# Side-chain replacements in a nanobody against a DsrE/DsrF-like protein

The site on this bacterial DsrE/DsrF-like family protein places aliphatic side chains and prolines beside serine hydroxyls, a lysine and an arginine. A binder must cover the nonpolar surface while compensating any polar groups that it removes from water.

Target sequence: MIKNKEGKMRKISVLLSFCILFVSACGYDSGNSKNLLIVVTTDDPVTQLMSMVLADRSIKKGATVDMLLCGSAGSLAVKDSAEVFLKPQNTSPQMMLKNLIQQNVNVELCPLYLSNSEKSISNLIDGVSVAKPCRIADKLLNEKTKILSY

Starting nanobody (VHH): QVQLQESGGGLVQAGGSLRLSCAASGGIDGLHLIAWFRQAPGKAREFAAGINSVWEKTDYEDSVKGRFTISRDNAKNTMYLQMNSLKPEDTAVYYCAASDLVEMGVKLPEERYNYWGKGTQVTVSS

Here is the predicted structure of the unmutated complex.
């Protein structure tokens, strides 16, 4: 029973009810996307490494991360490619890429890189697969996927 | 090294069916381009059916289209050729072939395939 005679009590009750409703409304996760597709095309090592750092941080926030390597970035997937070691951790983009693979990031290489480099799948670092264009298009058109391009 | 081995060939009456199998020792996952070729008596070896798994395309030689179906089962490391409504002109040695190179097409010259089976004879009697 609400007490209408005590005006001070009605203010407290309304605030508590409003806070409870706010908490219930704020408790709904509005379906934030946890799917991130990172497309790496640059040959700049600092930019490449930053894409890897963002992938890592996104995983730690609960995202599923896919990484697609195209164009000049395709060399990141190739065994024995020249590596550039960057401060402050003295790590290379390829070292970080291998770490992301161990964290179950799906890393795919654009097929046109291989077709135009005369390299085979045996030339790729472990855990990299060849992207299928129709399946990449499905990811790009998925409404729940956020896309980041470097 | 991948080795391919065909099975399922034999003698069949016209209008009949056969299913060819090709087992890939060493795994089929990295073999994005797979195909069946056939060589009729006195003729060159020619493409019959193929799959390019990168581009998700399947293609057939015109004379077998609608009668033959190529498929693959990566879990069993095997590719198949289902041959229906067989005709005497389908009599040939059938070869499975594959490539671990990334190709843009399906119906490609045999030089683009770097793994080959020994062949299996298919004979269609009238």
């Amino acid at each position: 029973m609400i007490k209408n005679k005590e005006g001070k009590m009605r203010k407290i009750s309304v605030l508590l009810s409003f806070c409870i409703l706010f908490v219930s409304a704020c408790g709904y996760d509005s379906g934030n996307s946890k799917n991130l597709l990172i497309v790496v095309t640059t040959d700049d090592p600092v930019t490449q490494l930053m894409s890897m750092v963002l992938a890592d941080r996104s995983i730690k926030k609960g995202a599923t991360v896919d990484m697609l390597l195209c164009g000049s970035a395709g060399s990141l997937a190739v065994k024995d490619s020249a590596e550039v070691f960057l401060k402050p951790q003295n790590t290379s983009p390829q070292m970080m890429l291998k770490n992301l693979i161990q964290q179950n990031v799906n890393v795919e290489l654009c097929p046109l890189y291989l077709s135009n480099s005369e390299k085979s799948i045996s030339n790729l670092i472990d855990g990299v697969s060849v992207a299928k264009p129709c399946r990449i298009a499905d990811k790009l058109l998925n409404e729940k996927t956020k896309i980041l391009s470097y | 090294q991948v080795q391919l081995q065909e099975s399922g060939g034999g003698l069949v009456q016209a209008g009949g069916s056969l299913r060819l199998s090709c087992a890939a020792s060493g795994g089929i996952d990295g073999l994005h381009l797979i195909a069946w070729f056939r060589q009729a008596p006195g003729k060159a070896r020619e493409f019959a059916a193929g799959i390019n798994s990168v581009w998700e395309k399947t293609d057939y030689e015109d004379s077998v289209k609608g009668r033959f179906t190529i498929s693959r089962d990566n879990a069993k490391n095997t590719m198949y050729l289902q041959m229906n409504s067989l005709k005497p002109e389908d009599t040939a040695v059938y070869y499975c072939a594959a490539s671990d190179l990334v190709e843009m097409g399906v119906k490609l010259p045999e030089e683009r395939y770097n793994y080959w089976g020994k062949g299996t004879q298919v004979t269609v009697s009238s």

All structures and effects on binding described here come from computation, and none from measurement. Numbering is sequential along each chain and follows no antibody scheme. Each mutant is built from and compared with the reference, the best design up to that point.

## H32G+T58I

H32G+T58I is expected to enhance affinity and becomes the reference. In CDR1, His32 rests against target Ile121, which Gly32 only grazes, while position 58 in CDR2 has no stable contact before or after. Asp100 in CDR3 gains a main-chain hydrogen bond with target Ile121 and another bond to target Ser122. Removing the imidazole may let CDR3 approach, although neither replacement is tested alone.

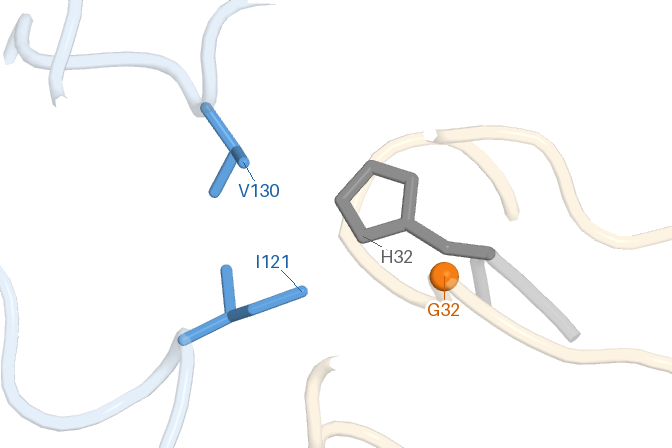
H32G near target Ile121 and Val130, with the old side chain gray, the new residue orange and target residues blue. Throughout, dashed lines are the polar contacts of just the one model drawn; only those that persist from model to model count as bonds in the text.

## D100E

Predicted affinity is lower with D100E. Glu100 keeps the backbone bond with target Ile121 but loses the bond to target Ser122. In this background, the extra methylene probably carries the carboxylate past the hydroxyl.

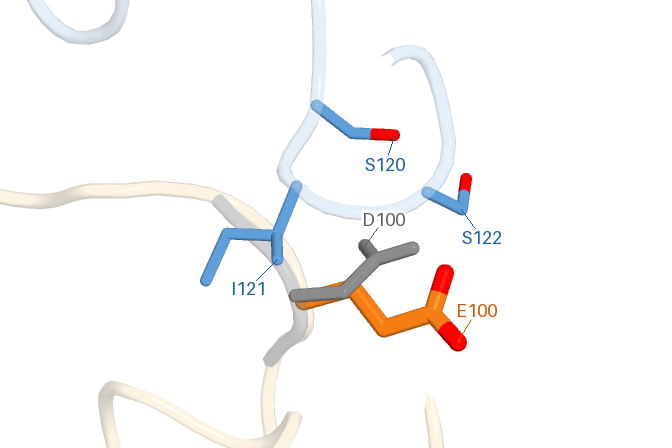
D100E beside target Ser120, Ile121 and Ser122.

## S53V

S53V is superior by the score and is carried forward. Both serine and valine at this CDR2 position merely brush target Lys132. Elsewhere, binder Asp29 gains a salt bridge to that lysine and binder Asp100 a hydrogen bond to target Ser120, although framework Arg72 now brings a like charge near the lysine. The benefit appears indirect, perhaps through a shift in the loops.

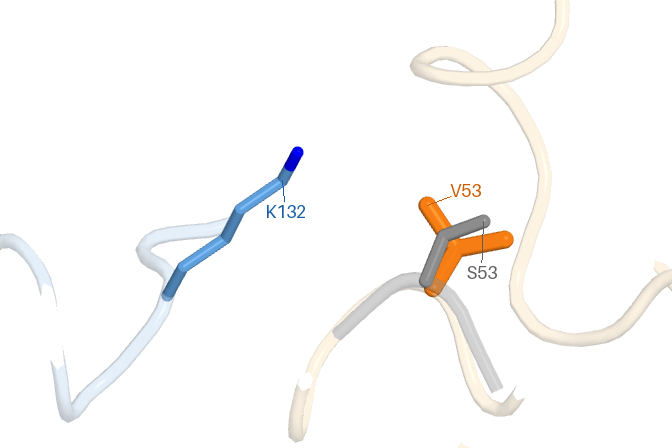
S53V next to target Lys132.

## D100E+M104P

Predicted binding is greatly reduced by D100E+M104P. Glu100 bonds to target Ser122 but not to Ser120 or Ile121, and Pro104 gives up methionine's marginal contact with target Leu112. Binder Asp29 loses its salt bridge and binder Leu101 its packing against target Ser120, though binder Trp55 gains contact with target Pro111. Proline may distort CDR3, but its share of the loss is uncertain.

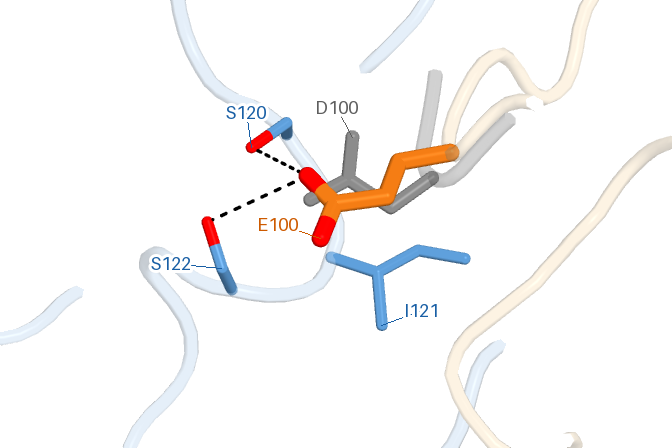
D100E with target Ser120, Ile121 and Ser122.

## I28T+E56D

The I28T+E56D mutant is far inferior by the score. Position 28 in CDR1 has no lasting contact in either form. Glu56 in CDR2 lies against target Lys132 and Arg135 and forms a salt bridge with the arginine. Asp56 pairs with the lysine instead, and binder Asp29 loses that partner. The shorter acid may fail to reach the arginine, so conserving charge need not conserve an interaction.

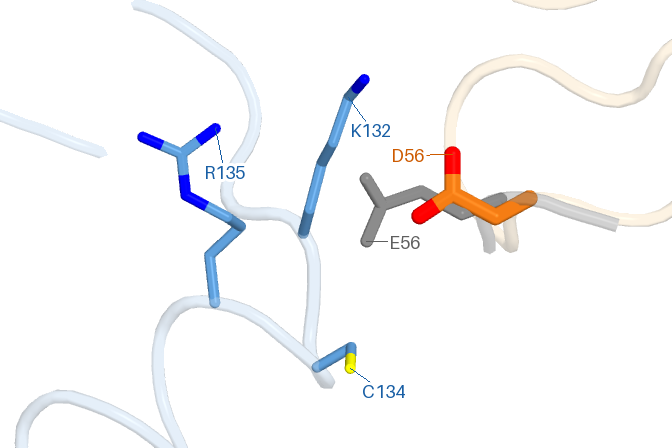
E56D among target Lys132, Cys134 and Arg135.

## D29W+W55I+E56Q

D29W+W55I+E56Q is expected to reduce affinity sharply. It removes the acids that pair with target Lys132 and Arg135, along with the CDR2 indole that covers target Leu112 and Pro133. The mutant cannot be placed reliably on the target, so its contacts are unknown, and any of these losses could matter.

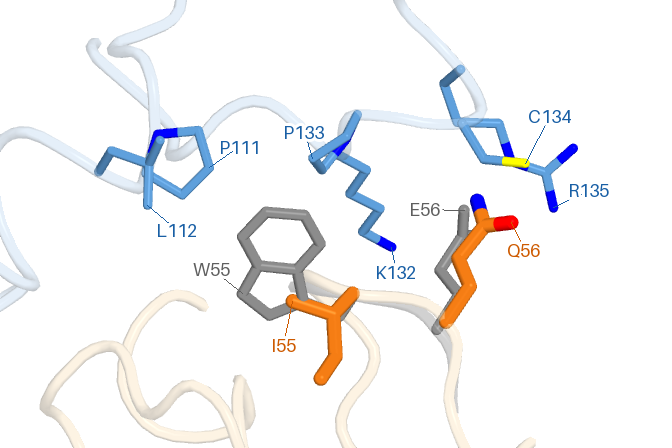
E56Q and W55I, laid onto the earlier design's pose, near target Leu112, Lys132, Pro133 and Arg135.

## G32E+W55F+L101N

For G32E+W55F+L101N, predicted affinity is much lower. The replacements introduce a charge near target Ile121, shrink the ring that meets target Leu112 and Pro133, and make the CDR3 residue against target Ser120 polar. No trustworthy binding geometry emerges, and the three effects cannot be separated.

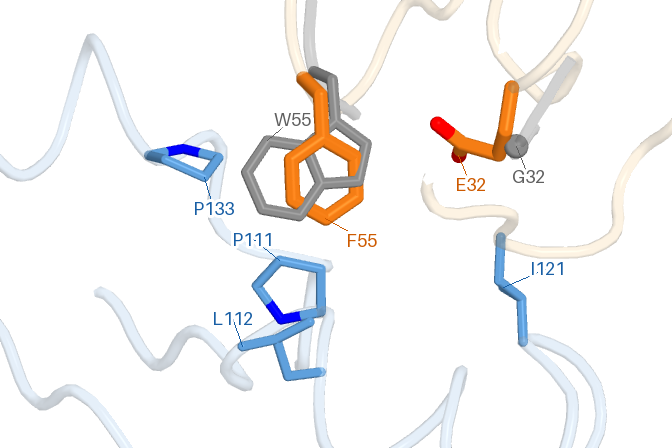
W55F and G32E with target Pro111, Leu112, Ile121 and Pro133.

## V102S

V102S alone greatly reduces predicted binding. Val102 in CDR3 nestles among target Pro111, Leu114, Ile121 and Val130, whereas the serine mutant has no dependable modelled orientation. A small hydroxyl side chain presumably underfills this hydrophobic patch and is costly to bury there.

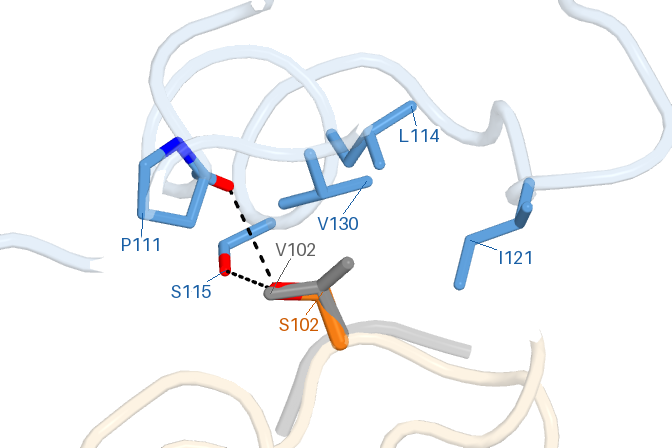
V102S amid target Pro111, Leu114, Ser115, Ile121 and Val130.

## E56H

By the score, E56H is inferior. His56 still leans on target Lys132 but loses both the packing and the salt bridge with target Arg135, and the bridge from binder Asp29 also disappears. A mostly neutral imidazole seems a poor substitute for a carboxylate beside these basic residues.

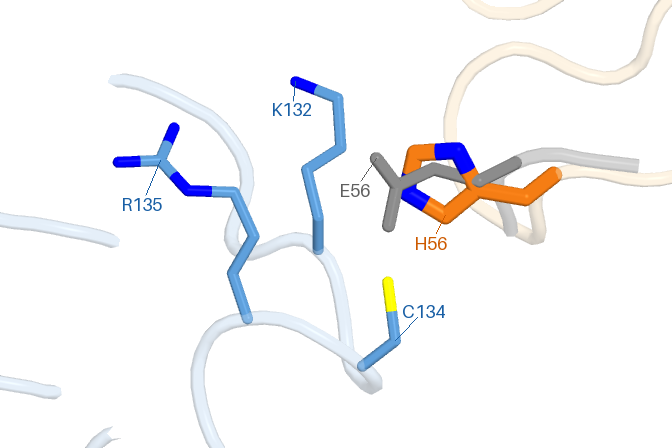
E56H beside target Lys132, Cys134 and Arg135.

## D29W+V54F

Predicted affinity falls steeply with D29W+V54F. In the reference, Asp29 in CDR1 pairs with target Lys132, and Val54 in CDR2 fits against target Pro111 and Val130. Lost charge or crowding by the larger rings could be responsible, but the mutant's placement is too uncertain to tell.

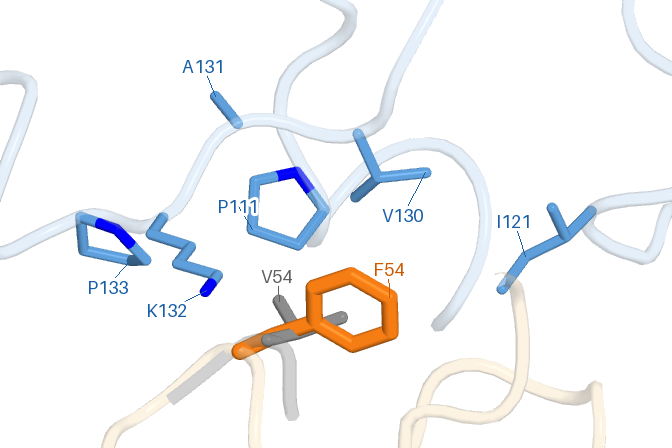
V54F near target Pro111, Val130 and their neighbours.

## L33G+D100E+R112K

Predicted binding is improved by L33G+D100E+R112K, which becomes the reference. Binder positions 33 in CDR1 and 112 in CDR3 make no persistent contact before or after. Glu100 retains the backbone bond with target Ile121 but loses the bonds to target Ser120 and Ser122, and binder Leu101 no longer packs against the former. These contacts do not explain the gain. Since D100E alone is unfavorable in an earlier background, the surrounding replacements may alter how the loops sit.

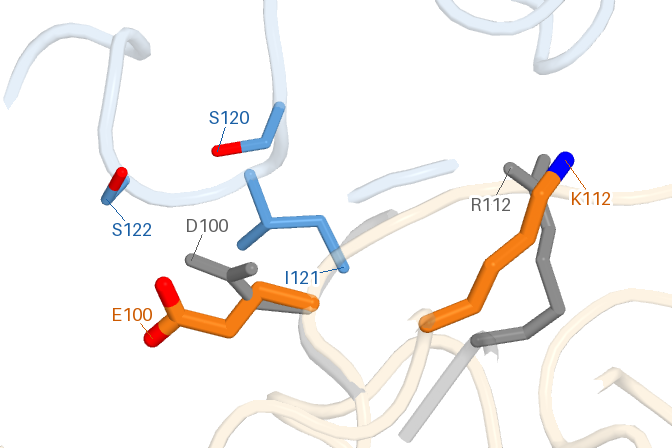
D100E and R112K, shown with target Ser120, Ile121 and Ser122.

## G32Y+E100N+N114Q

G32Y+E100N+N114Q is markedly inferior by the score. Tyr32 adds packing against target Ile121 and Val130, but Asn100 loses the backbone bond with that isoleucine. Binder position 114 in CDR3 still has no stable contact. Target Lys132 loses its salt bridge with binder Asp29 and its packing with binder Glu56. The tyrosine may make its contacts at the expense of others, though its effect is not isolated.

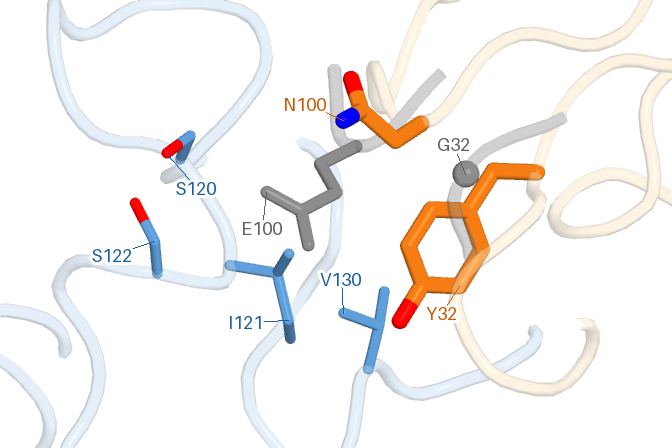
G32Y and E100N near target Ser120, Ile121, Ser122 and Val130.

## G32V+E100I

A large reduction in affinity is expected from G32V+E100I. Val32, like glycine, only skims target Ile121, while Ile100 loses the backbone bond and holds no regular contact. The salt bridge from binder Asp29 disappears, as does the packing of binder Val102 against target Val130. Either β-branched replacement could be disturbing the loop geometry.

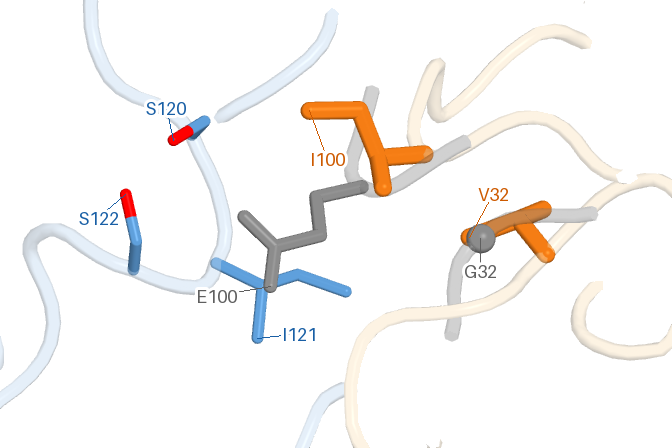
E100I and G32V beside target Ser120, Ile121 and Ser122.

## E56G

E56G lowers predicted affinity. Glycine forfeits the glutamate's contacts with target Lys132 and Arg135. Binder Asp29 switches its salt bridge to the arginine and forms a backbone hydrogen bond with the lysine, while binder Glu100 gains a bond to target Ser122. This rearrangement may partly offset the loss.

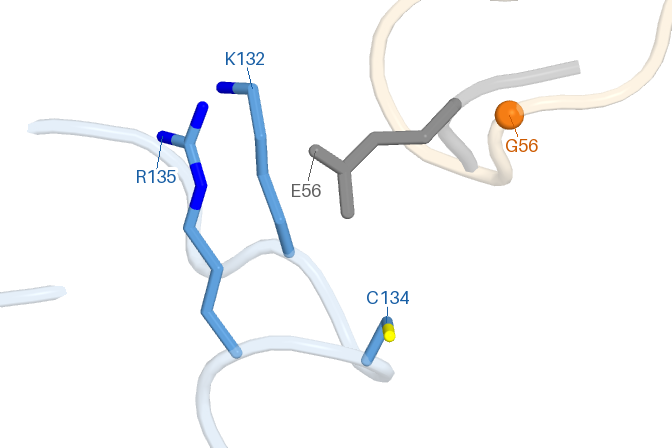
E56G with target Lys132, Cys134 and Arg135.

## L31K+E100D

Predicted binding is essentially unchanged with L31K+E100D, so the reference stands. Leucine and lysine at CDR1 position 31 both make only glancing contact with target Ile121. Asp100 keeps the backbone bond to that residue without regaining the serine bonds, which may explain why the two acids appear equivalent here.

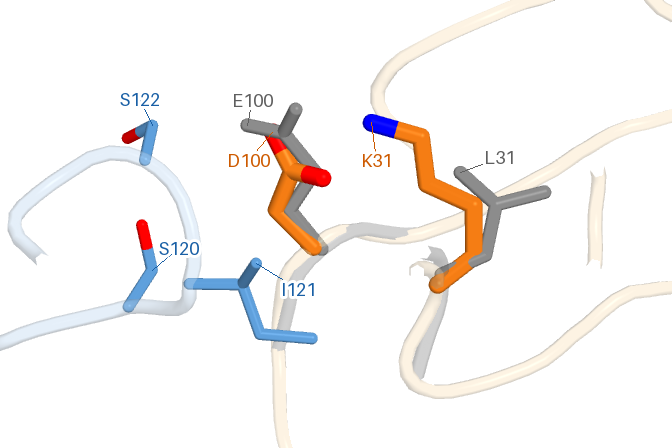
E100D and L31K near target Ser120, Ile121 and Ser122.

## H32G+L33G+S53V+T58I+D100E+R112K

The best design overall carries these six replacements. Its predicted affinity is far higher than that of the starting nanobody, and its interface is modelled with moderate confidence.

Final sequence: QVQLQESGGGLVQAGGSLRLSCAASGGIDGLGGIAWFRQAPGKAREFAAGINVVWEKIDYEDSVKGRFTISRDNAKNTMYLQMNSLKPEDTAVYYCAASELVEMGVKLPEEKYNYWGKGTQVTVSS

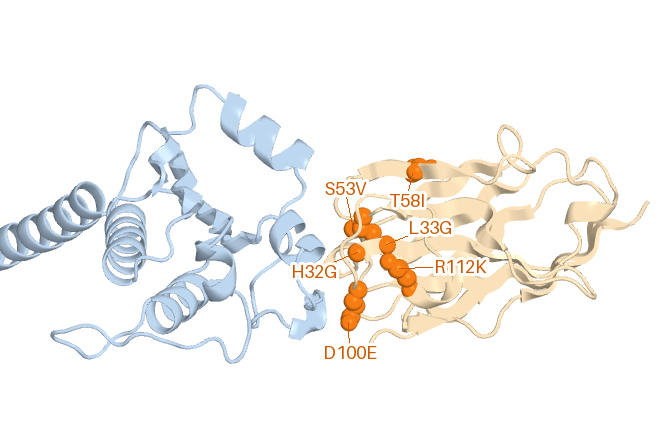
The final complex, with the target pale blue, the binder pale orange and side chains that differ from the start as orange spheres.

## What the predictions favor

The predictions favor a nonpolar center flanked by acids. Binder Val102 supplies a compact aliphatic group against target Pro111, Leu114, Ile121 and Val130, plus a backbone hydrogen bond to target Ser115. Binder Val54 and the large ring of Trp55 extend this surface toward target Leu112 and Pro133, although both are tested only in combinations.

At the edges, binder Glu56 has the charge and reach to pair with target Arg135, and binder Asp29 pairs with target Lys132. Binder position 100 contributes a backbone bond with target Ile121 and accepts either acid, depending on the background. Glycine accompanies the best results at binder position 32.

The clearest changes to avoid are serine at binder position 102 and loss of Glu56. Combined replacements also argue, less firmly, against bulk at binder positions 32 and 54, a smaller residue at 55, neutral residues at 29 and 100, and proline at 104.